Client: The target is the PssE/Cps14G family polysaccharide biosynthesis glycosyltransferase from Streptococcus orisratti.

Target sequence: MIFVVLGSQKQPFNRLLEALDKLIEEGVIQEEVFAQIGTSDYLPKYYPFEPFLDNTLFEEKMSSASIVITHGGTGSIVQAVKKNKKVIAVPRLKMYGEHVDDHQKQIVEAFDNLDYIVACHNIENLGKIYQALPEQIFKPFQSSNKKVLADIENYIDRL

Starting minibinder: SKKSKEIMELIKSEADYLTYSIEENYFESPNPNPDVEPEEAERVIRIAEKIKEKAKKLDEKELKKYIELIMKLFLLALDFLN

Predicted starting complex, target first:
Amino acid sequence: MIFVVLGSQKQPFNRLLEALDKLIEEGVIQEEVFAQIGTSDYLPKYYPFEPFLDNTLFEEKMSSASIVITHGGTGSIVQAVKKNKKVIAVPRLKMYGEHVDDHQKQIVEAFDNLDYIVACHNIENLGKIYQALPEQIFKPFQSSNKKVLADIENYIDRL
Amino acid sequence: SKKSKEIMELIKSEADYLTYSIEENYFESPNPNPDVEPEEAERVIRIAEKIKEKAKKLDEKELKKYIELIMKLFLLALDFLN
Repeated sequence: MIFVVLGSQKQPFNRLLEALDKLIEEGVIQEEVFAQIGTSDYLPKYYPFEPFLDNTLFEEKMSSASIVITHGGTGSIVQAVKKNKKVIAVPRLKMYGEHVDDHQKQIVEAFDNLDYIVACHNIENLGKIYQALPEQIFKPFQSSNKKVLADIENYIDRL
Repeated sequence: SKKSKEIMELIKSEADYLTYSIEENYFESPNPNPDVEPEEAERVIRIAEKIKEKAKKLDEKELKKYIELIMKLFLLALDFLN
């Protein structure tokens, strides 16, 4: 199952929802898809969705998912990475009215450089990225480690 | 540069978001995660503050590394929030 998470942003993210319908229609995506669409006004044609999920239903969908497709919000990405999901992140862009700025591009790039997610900077590549996921190696998330915190602090203190 | 300023603003906003999340969901929580000591949560906030301060003196290449450090810090700290 693919769980699609658009976050709590006030702006619609129709561009992602439309791309998913197209990929399902083309037969590229054949597995189940469920989407939390928030304030988005595009209504998916080929997959079930809800504007809002309570915590119980959200955790149920997150637990059932093998793949999470989300936007470039830190909170949404971290929730999926903590559960060791295969994550594709599509940054919201200012030019499409999806966000007030382009900061999500930098967030997505950072998580991708750390090997926790696959960045989808161009929506036209979503299908190819999805098809490559079985061969993608993701860095596993492991619970917090006091040594890792100390290493981060030591790195910062040397600069 | 204009790019460096944009990256610094992102670092500040994400570090502030992390600090706020820990304050709301750990220190002000009626049921904070019992496996997390207050000193560990305070350490994360302190590291986030150091990142903001040090970022003011960095060039664009180093600032991009600081975004990665903030994201690592988020991953480690979200155990505090559950």

Consultant: The structures and binding effects here are model predictions, so experiments might show something different.

Client: What does the binder substitution E68D do in the first trial?

Consultant: E68, on helix 3, rests against target A110 and L114 and hydrogen-bonds to N113. Shortening it is predicted to be harmful, so the starting design remains the baseline. Aspartate keeps the charge but hardly reaches those residues, which suggests that length matters here.

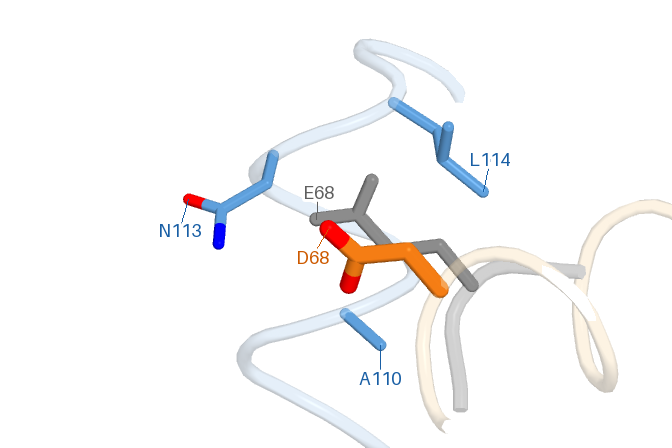
E68D beside target A110, N113 and L114, with the old side chain gray, the new one orange and target residues blue. In every panel, a dashed line is a polar contact in that particular model; the text goes by what most predictions agree on, which may be fewer bonds.

Client: What about I7R/L10A/E40M/L69S?

Consultant: On helix 1, I7 grazes target Q106, while L10 lies against target H103, Q106 and I107. E40 on helix 2 forms a salt bridge with target K146, and L69 on helix 3 meets target Y155 and I156. The combination is predicted to be very harmful and is dropped. The binder can no longer be placed reliably. Shrinking two interface leucines may remove important nonpolar packing, though no single substitution can be blamed.

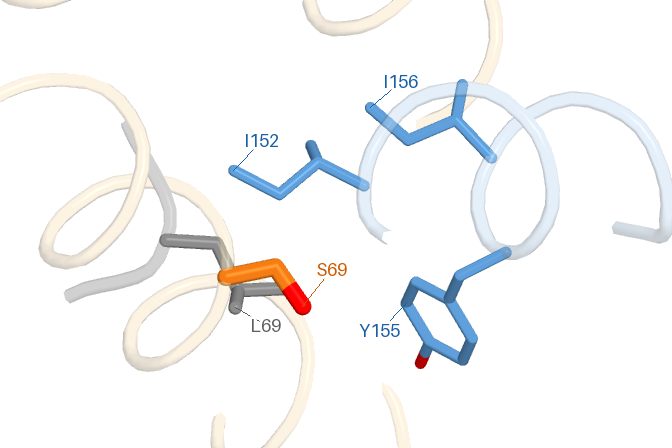
L69S with target I152, Y155 and I156.

Client: How does E6M fare?

Consultant: E6, on helix 1, has a backbone hydrogen bond with target H103. Methionine is predicted to be helpful and enters the baseline. It nestles against target H103 and Q106, probably because a flexible nonpolar chain covers that surface better than a carboxylate. Binder I7 also settles against target Q106, while more distant contacts are both gained and lost.

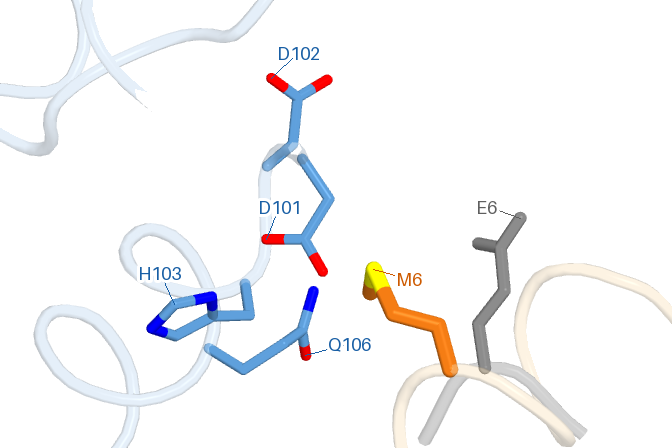
E6M with target D101, D102, H103 and Q106.

Client: And K3I, on the same helix?

Consultant: K3 only brushes target Q106. The swap is predicted to be harmless but brings no gain, so the baseline stands. Isoleucine finds no lasting contact, apparently sitting too far out to matter.

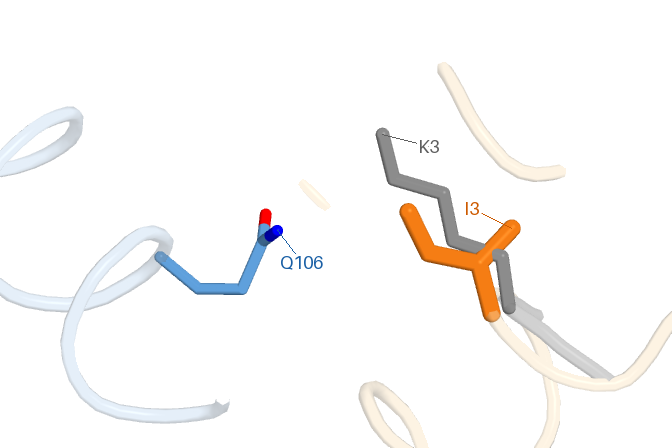
K3I with target Q106.

Client: What happens with F74H?

Consultant: Binder F74, on helix 3, leans on target T74. This trial is predicted to be helpful, and H74 is carried forward. Histidine keeps that contact, and binder L78 gains a backbone hydrogen bond with target K82. A smaller, more polar ring may suit the threonine better, although the contacts do not establish why.

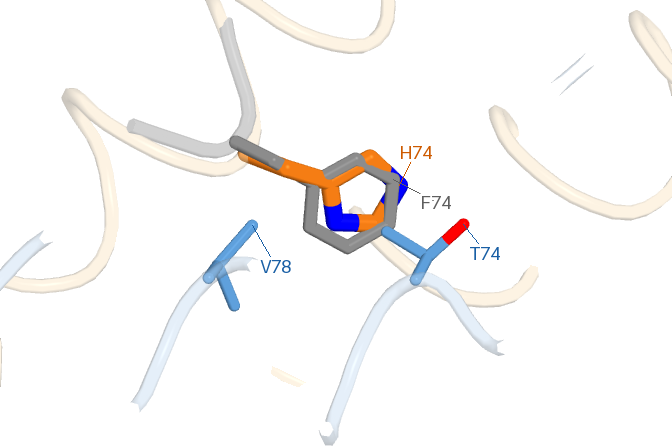
F74H with target T74 and V78.

Client: How about K3M/L69H/L76I/L78S?

Consultant: K3 is still at the fringe of target Q106. On helix 3, L69 touches target I152 and Y155, and L76 touches target V148 and L149. L78 lies against target V78 and K82, with its backbone hydrogen bond to the latter. Together the substitutions are predicted to be helpful, and all join the baseline.

M3 stays peripheral, H69 keeps the same partners, I76 adds target N145, and S78 retains only the backbone bond. Binder K50 gains a salt bridge with target E153, and binder D79 now meets target F141. The helices may seat better overall, but the credit cannot be divided.

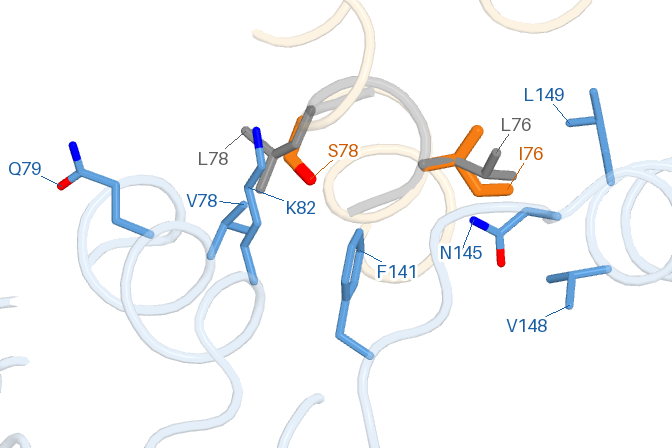
L76I/L78S with target V78, K82, F141, N145, V148 and L149.

Client: What does I7L/K12L/R43Y/Y66L do?

Consultant: On helix 1, I7 touches target Q106 and K12 has no stable target partner. R43 on helix 2 contacts target L149 and pairs with E153, while Y66 on helix 3 meets target Y155 and I156. The set is predicted to be harmless, with no real change, and is not kept.

L7 still touches target Q106, and L12 remains free of the target. Y43 contacts both of arginine's partners, trading the salt bridge for a hydrogen bond, and L66 shifts to target L159. These exchanges may each matter little, or they may cancel.

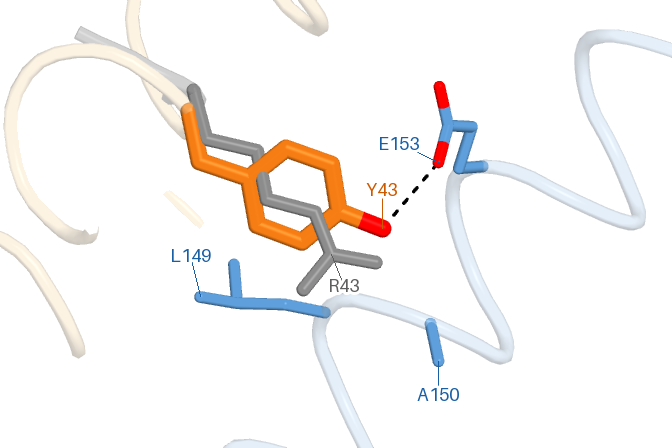
R43Y with target L149, A150 and E153.

Client: And K72Q?

Consultant: K72, on helix 3, lies against target L114 and I152. Glutamine is predicted to be harmless, without enough difference to alter the baseline. It keeps both contacts, suggesting that these nonpolar residues use the side chain's carbon stem more than its charge.

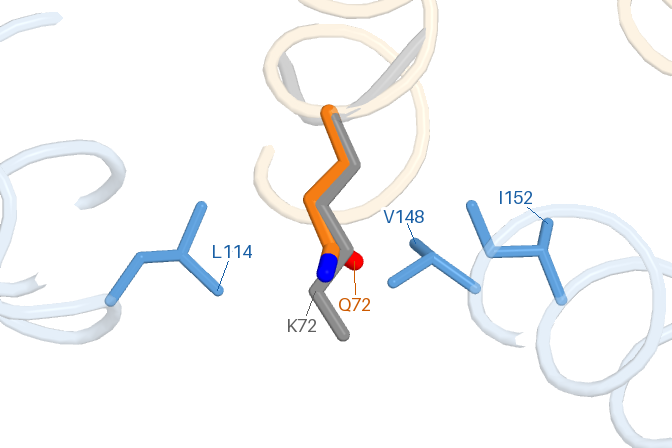
K72Q with target L114, V148 and I152.

Client: What comes of L81K?

Consultant: L81, in the binder's terminal loop, scarcely reaches target K82. The effect is predicted to be neutral, and leucine stays. Lysine makes no persistent target contact, so its charge probably faces solvent.

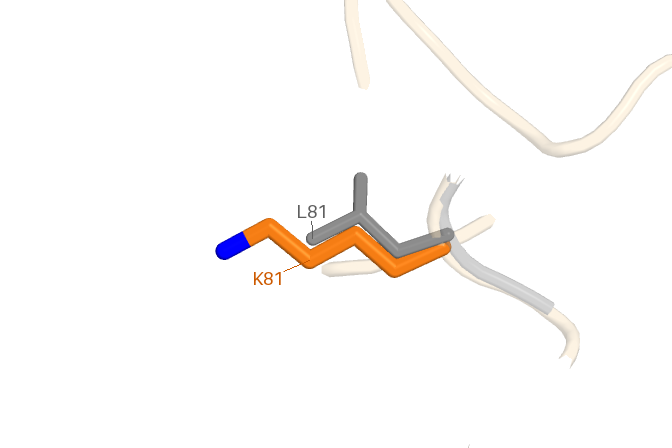
L81K, with no target residue close enough to draw.

Client: How does H69F compare with the baseline?

Consultant: H69 sits against target I152 and Y155. This substitution is predicted to be harmless but no improvement, so histidine remains. Phenylalanine also reaches target I156, and binder K72 picks up target V148. The added contacts do not explain the flat result; perhaps either ring covers the patch adequately.

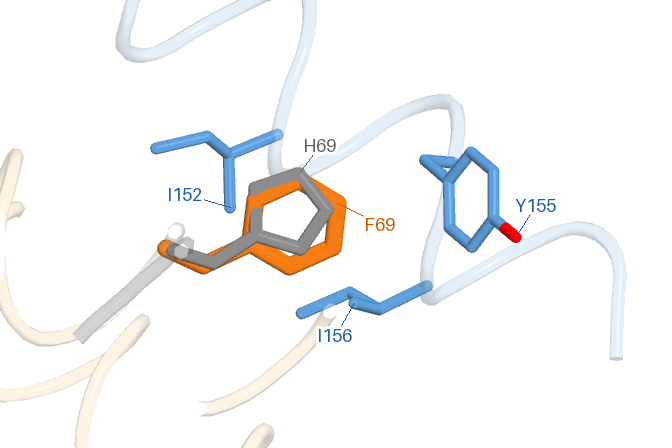
H69F with target I152, Y155 and I156.

Client: What about L75R?

Consultant: L75, on helix 3, is surrounded by target V78, V81, F111, Y116 and F141. Arginine there is predicted to be very harmful and is rejected. No dependable bound arrangement emerges, most likely because this nonpolar pocket cannot accommodate a long, charged side chain.

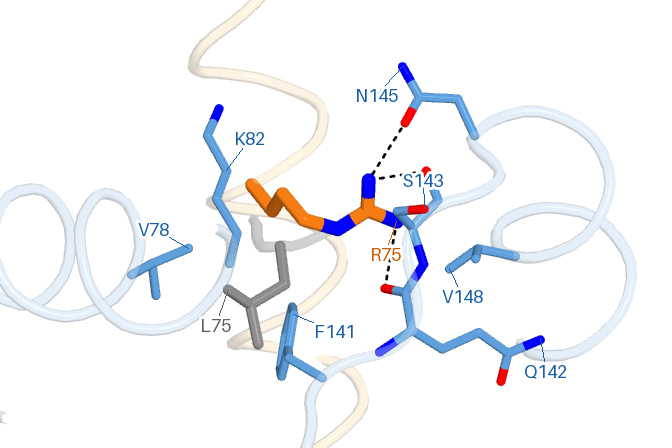
L75R with target V78, K82, F141, S143, N145 and V148.

Client: And L81M?

Consultant: Binder L81 has only its glancing contact with target K82. Methionine is predicted to be harmless, leaving the baseline as it is. It skims the same lysine, and together with L81K this suggests that the position contributes little.

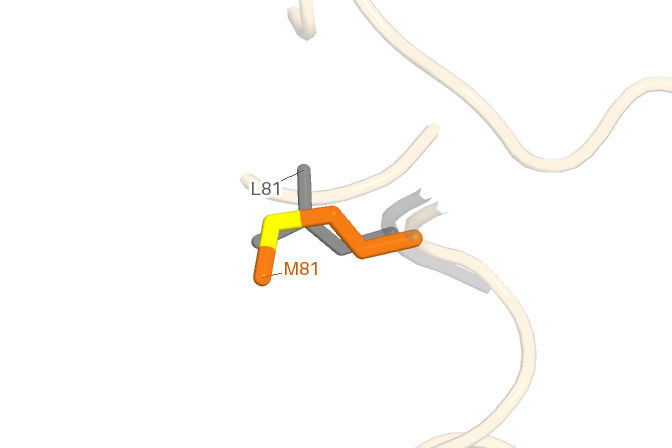
L81M, with no target residue near enough to show.

Client: What happens with E14Q/K54Y/L58I/E68K?

Consultant: E14 on helix 1 hydrogen-bonds to target T74. K54 on helix 2 touches target I156 and bonds to its backbone, while loop residue L58 has no regular target partner. E68 meets target A110 and L114 and bonds to N113. This trial is predicted to be harmful and is set aside.

Q14 keeps its bond and I58 stays off the target. Y54 and K68 preserve the packing but lose their hydrogen bonds, and binder K64 loses a salt bridge with target E109. Those polar losses are a plausible cause. E68D also lost the bond to target N113, but this trial does not isolate position 68.

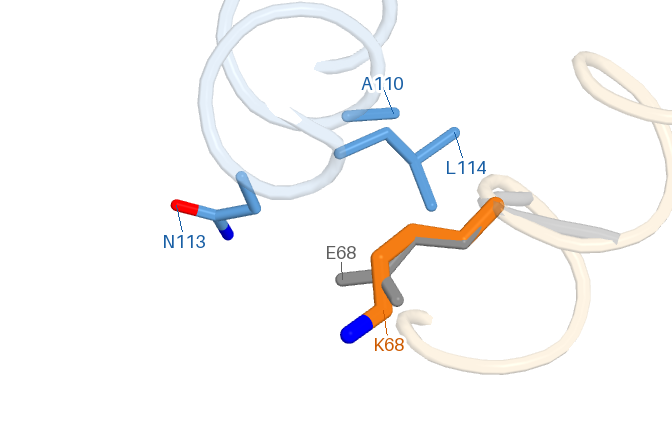
E68K with target A110, N113 and L114.

Client: How does Y66F fare?

Consultant: Y66 rests on target Y155 and I156. Removing its hydroxyl is predicted to be harmless, with no advantage, so tyrosine stays. F66 keeps both partners and adds target L159, while binder K54 moves its hydrogen bond from the backbone of target I156 to that of L159. The hydroxyl appears dispensable.

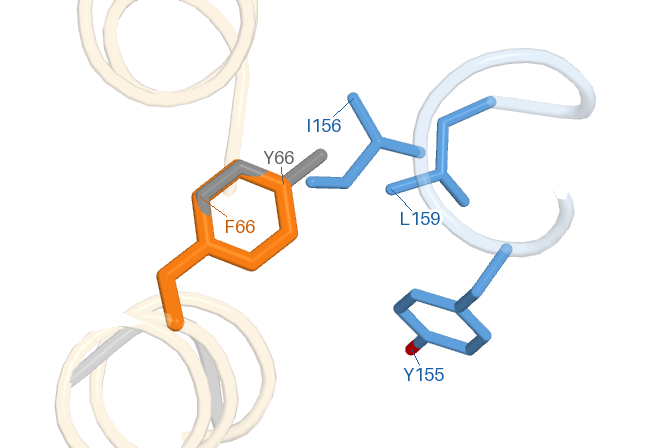
Y66F with target Y155, I156 and L159.

Client: And I47M/K50D/M71I/I76M?

Consultant: On helix 2, I47 touches target E153, and K50 forms salt bridges with target E153 and D157 while lying against I156. On helix 3, M71 meets target T74, I107 and F111, and I76 meets target N145, V148 and L149. The combination is predicted to be harmful, so the baseline holds.

M47 adds target L149 and I152, and M76 keeps the same partners. D50, however, loses the salt bridges and puts a negative charge near target D157, while I71 gives up target T74 and I107 for A110. Repulsion and poorer packing could both contribute.

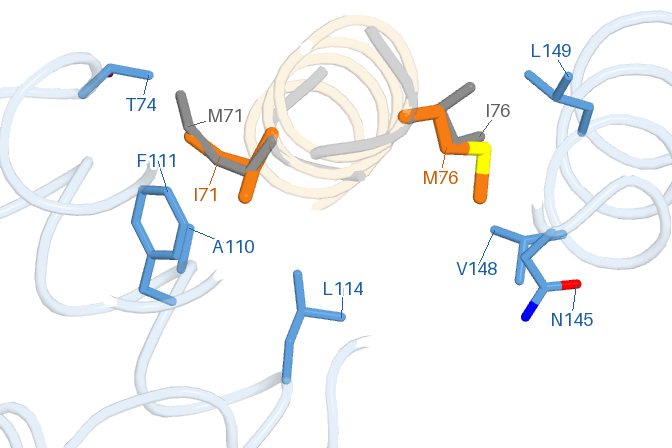
M71I/I76M with target T74, A110, F111, N145, V148 and L149.

Client: Which design is best overall?

Consultant: The one carrying K3M/E6M/L69H/F74H/L76I/L78S, which is predicted to be far better than the start, with a confidently modelled interface.

Final sequence: SKMSKMIMELIKSEADYLTYSIEENYFESPNPNPDVEPEEAERVIRIAEKIKEKAKKLDEKELKKYIEHIMKLHLIASDFLN

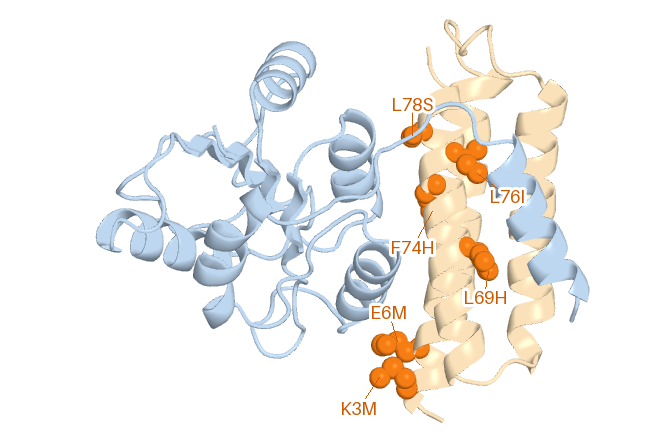
The final complex, with the target pale blue, the binder pale orange and side chains that differ from the start as orange spheres.

Client: What does this target want from a binder?

Consultant: The predictions favor a nonpolar center on helix 3, with L75 in the pocket around target F111 and F141, flanked by M71 and I76. On helix 1, they favor M6 alongside L10, covering target H103 and Q106. Histidine is preferred to phenylalanine at binder position 74, while either serves at 69.

Around that center, they favor binder E68 reaching target N113, binder K50 facing acidic target E153 and D157, and binder D79 pairing with target K82. Support for L10, K50, M71 and I76 comes from contacts and combined substitutions, and for D79 from contacts alone.

Binder positions 3, 66, 72 and 81 tolerate the alternatives tried. The predictions argue against charge at 75 and a shorter acid at 68, and more tentatively against an acid at 50 or very small side chains at 10 and 69.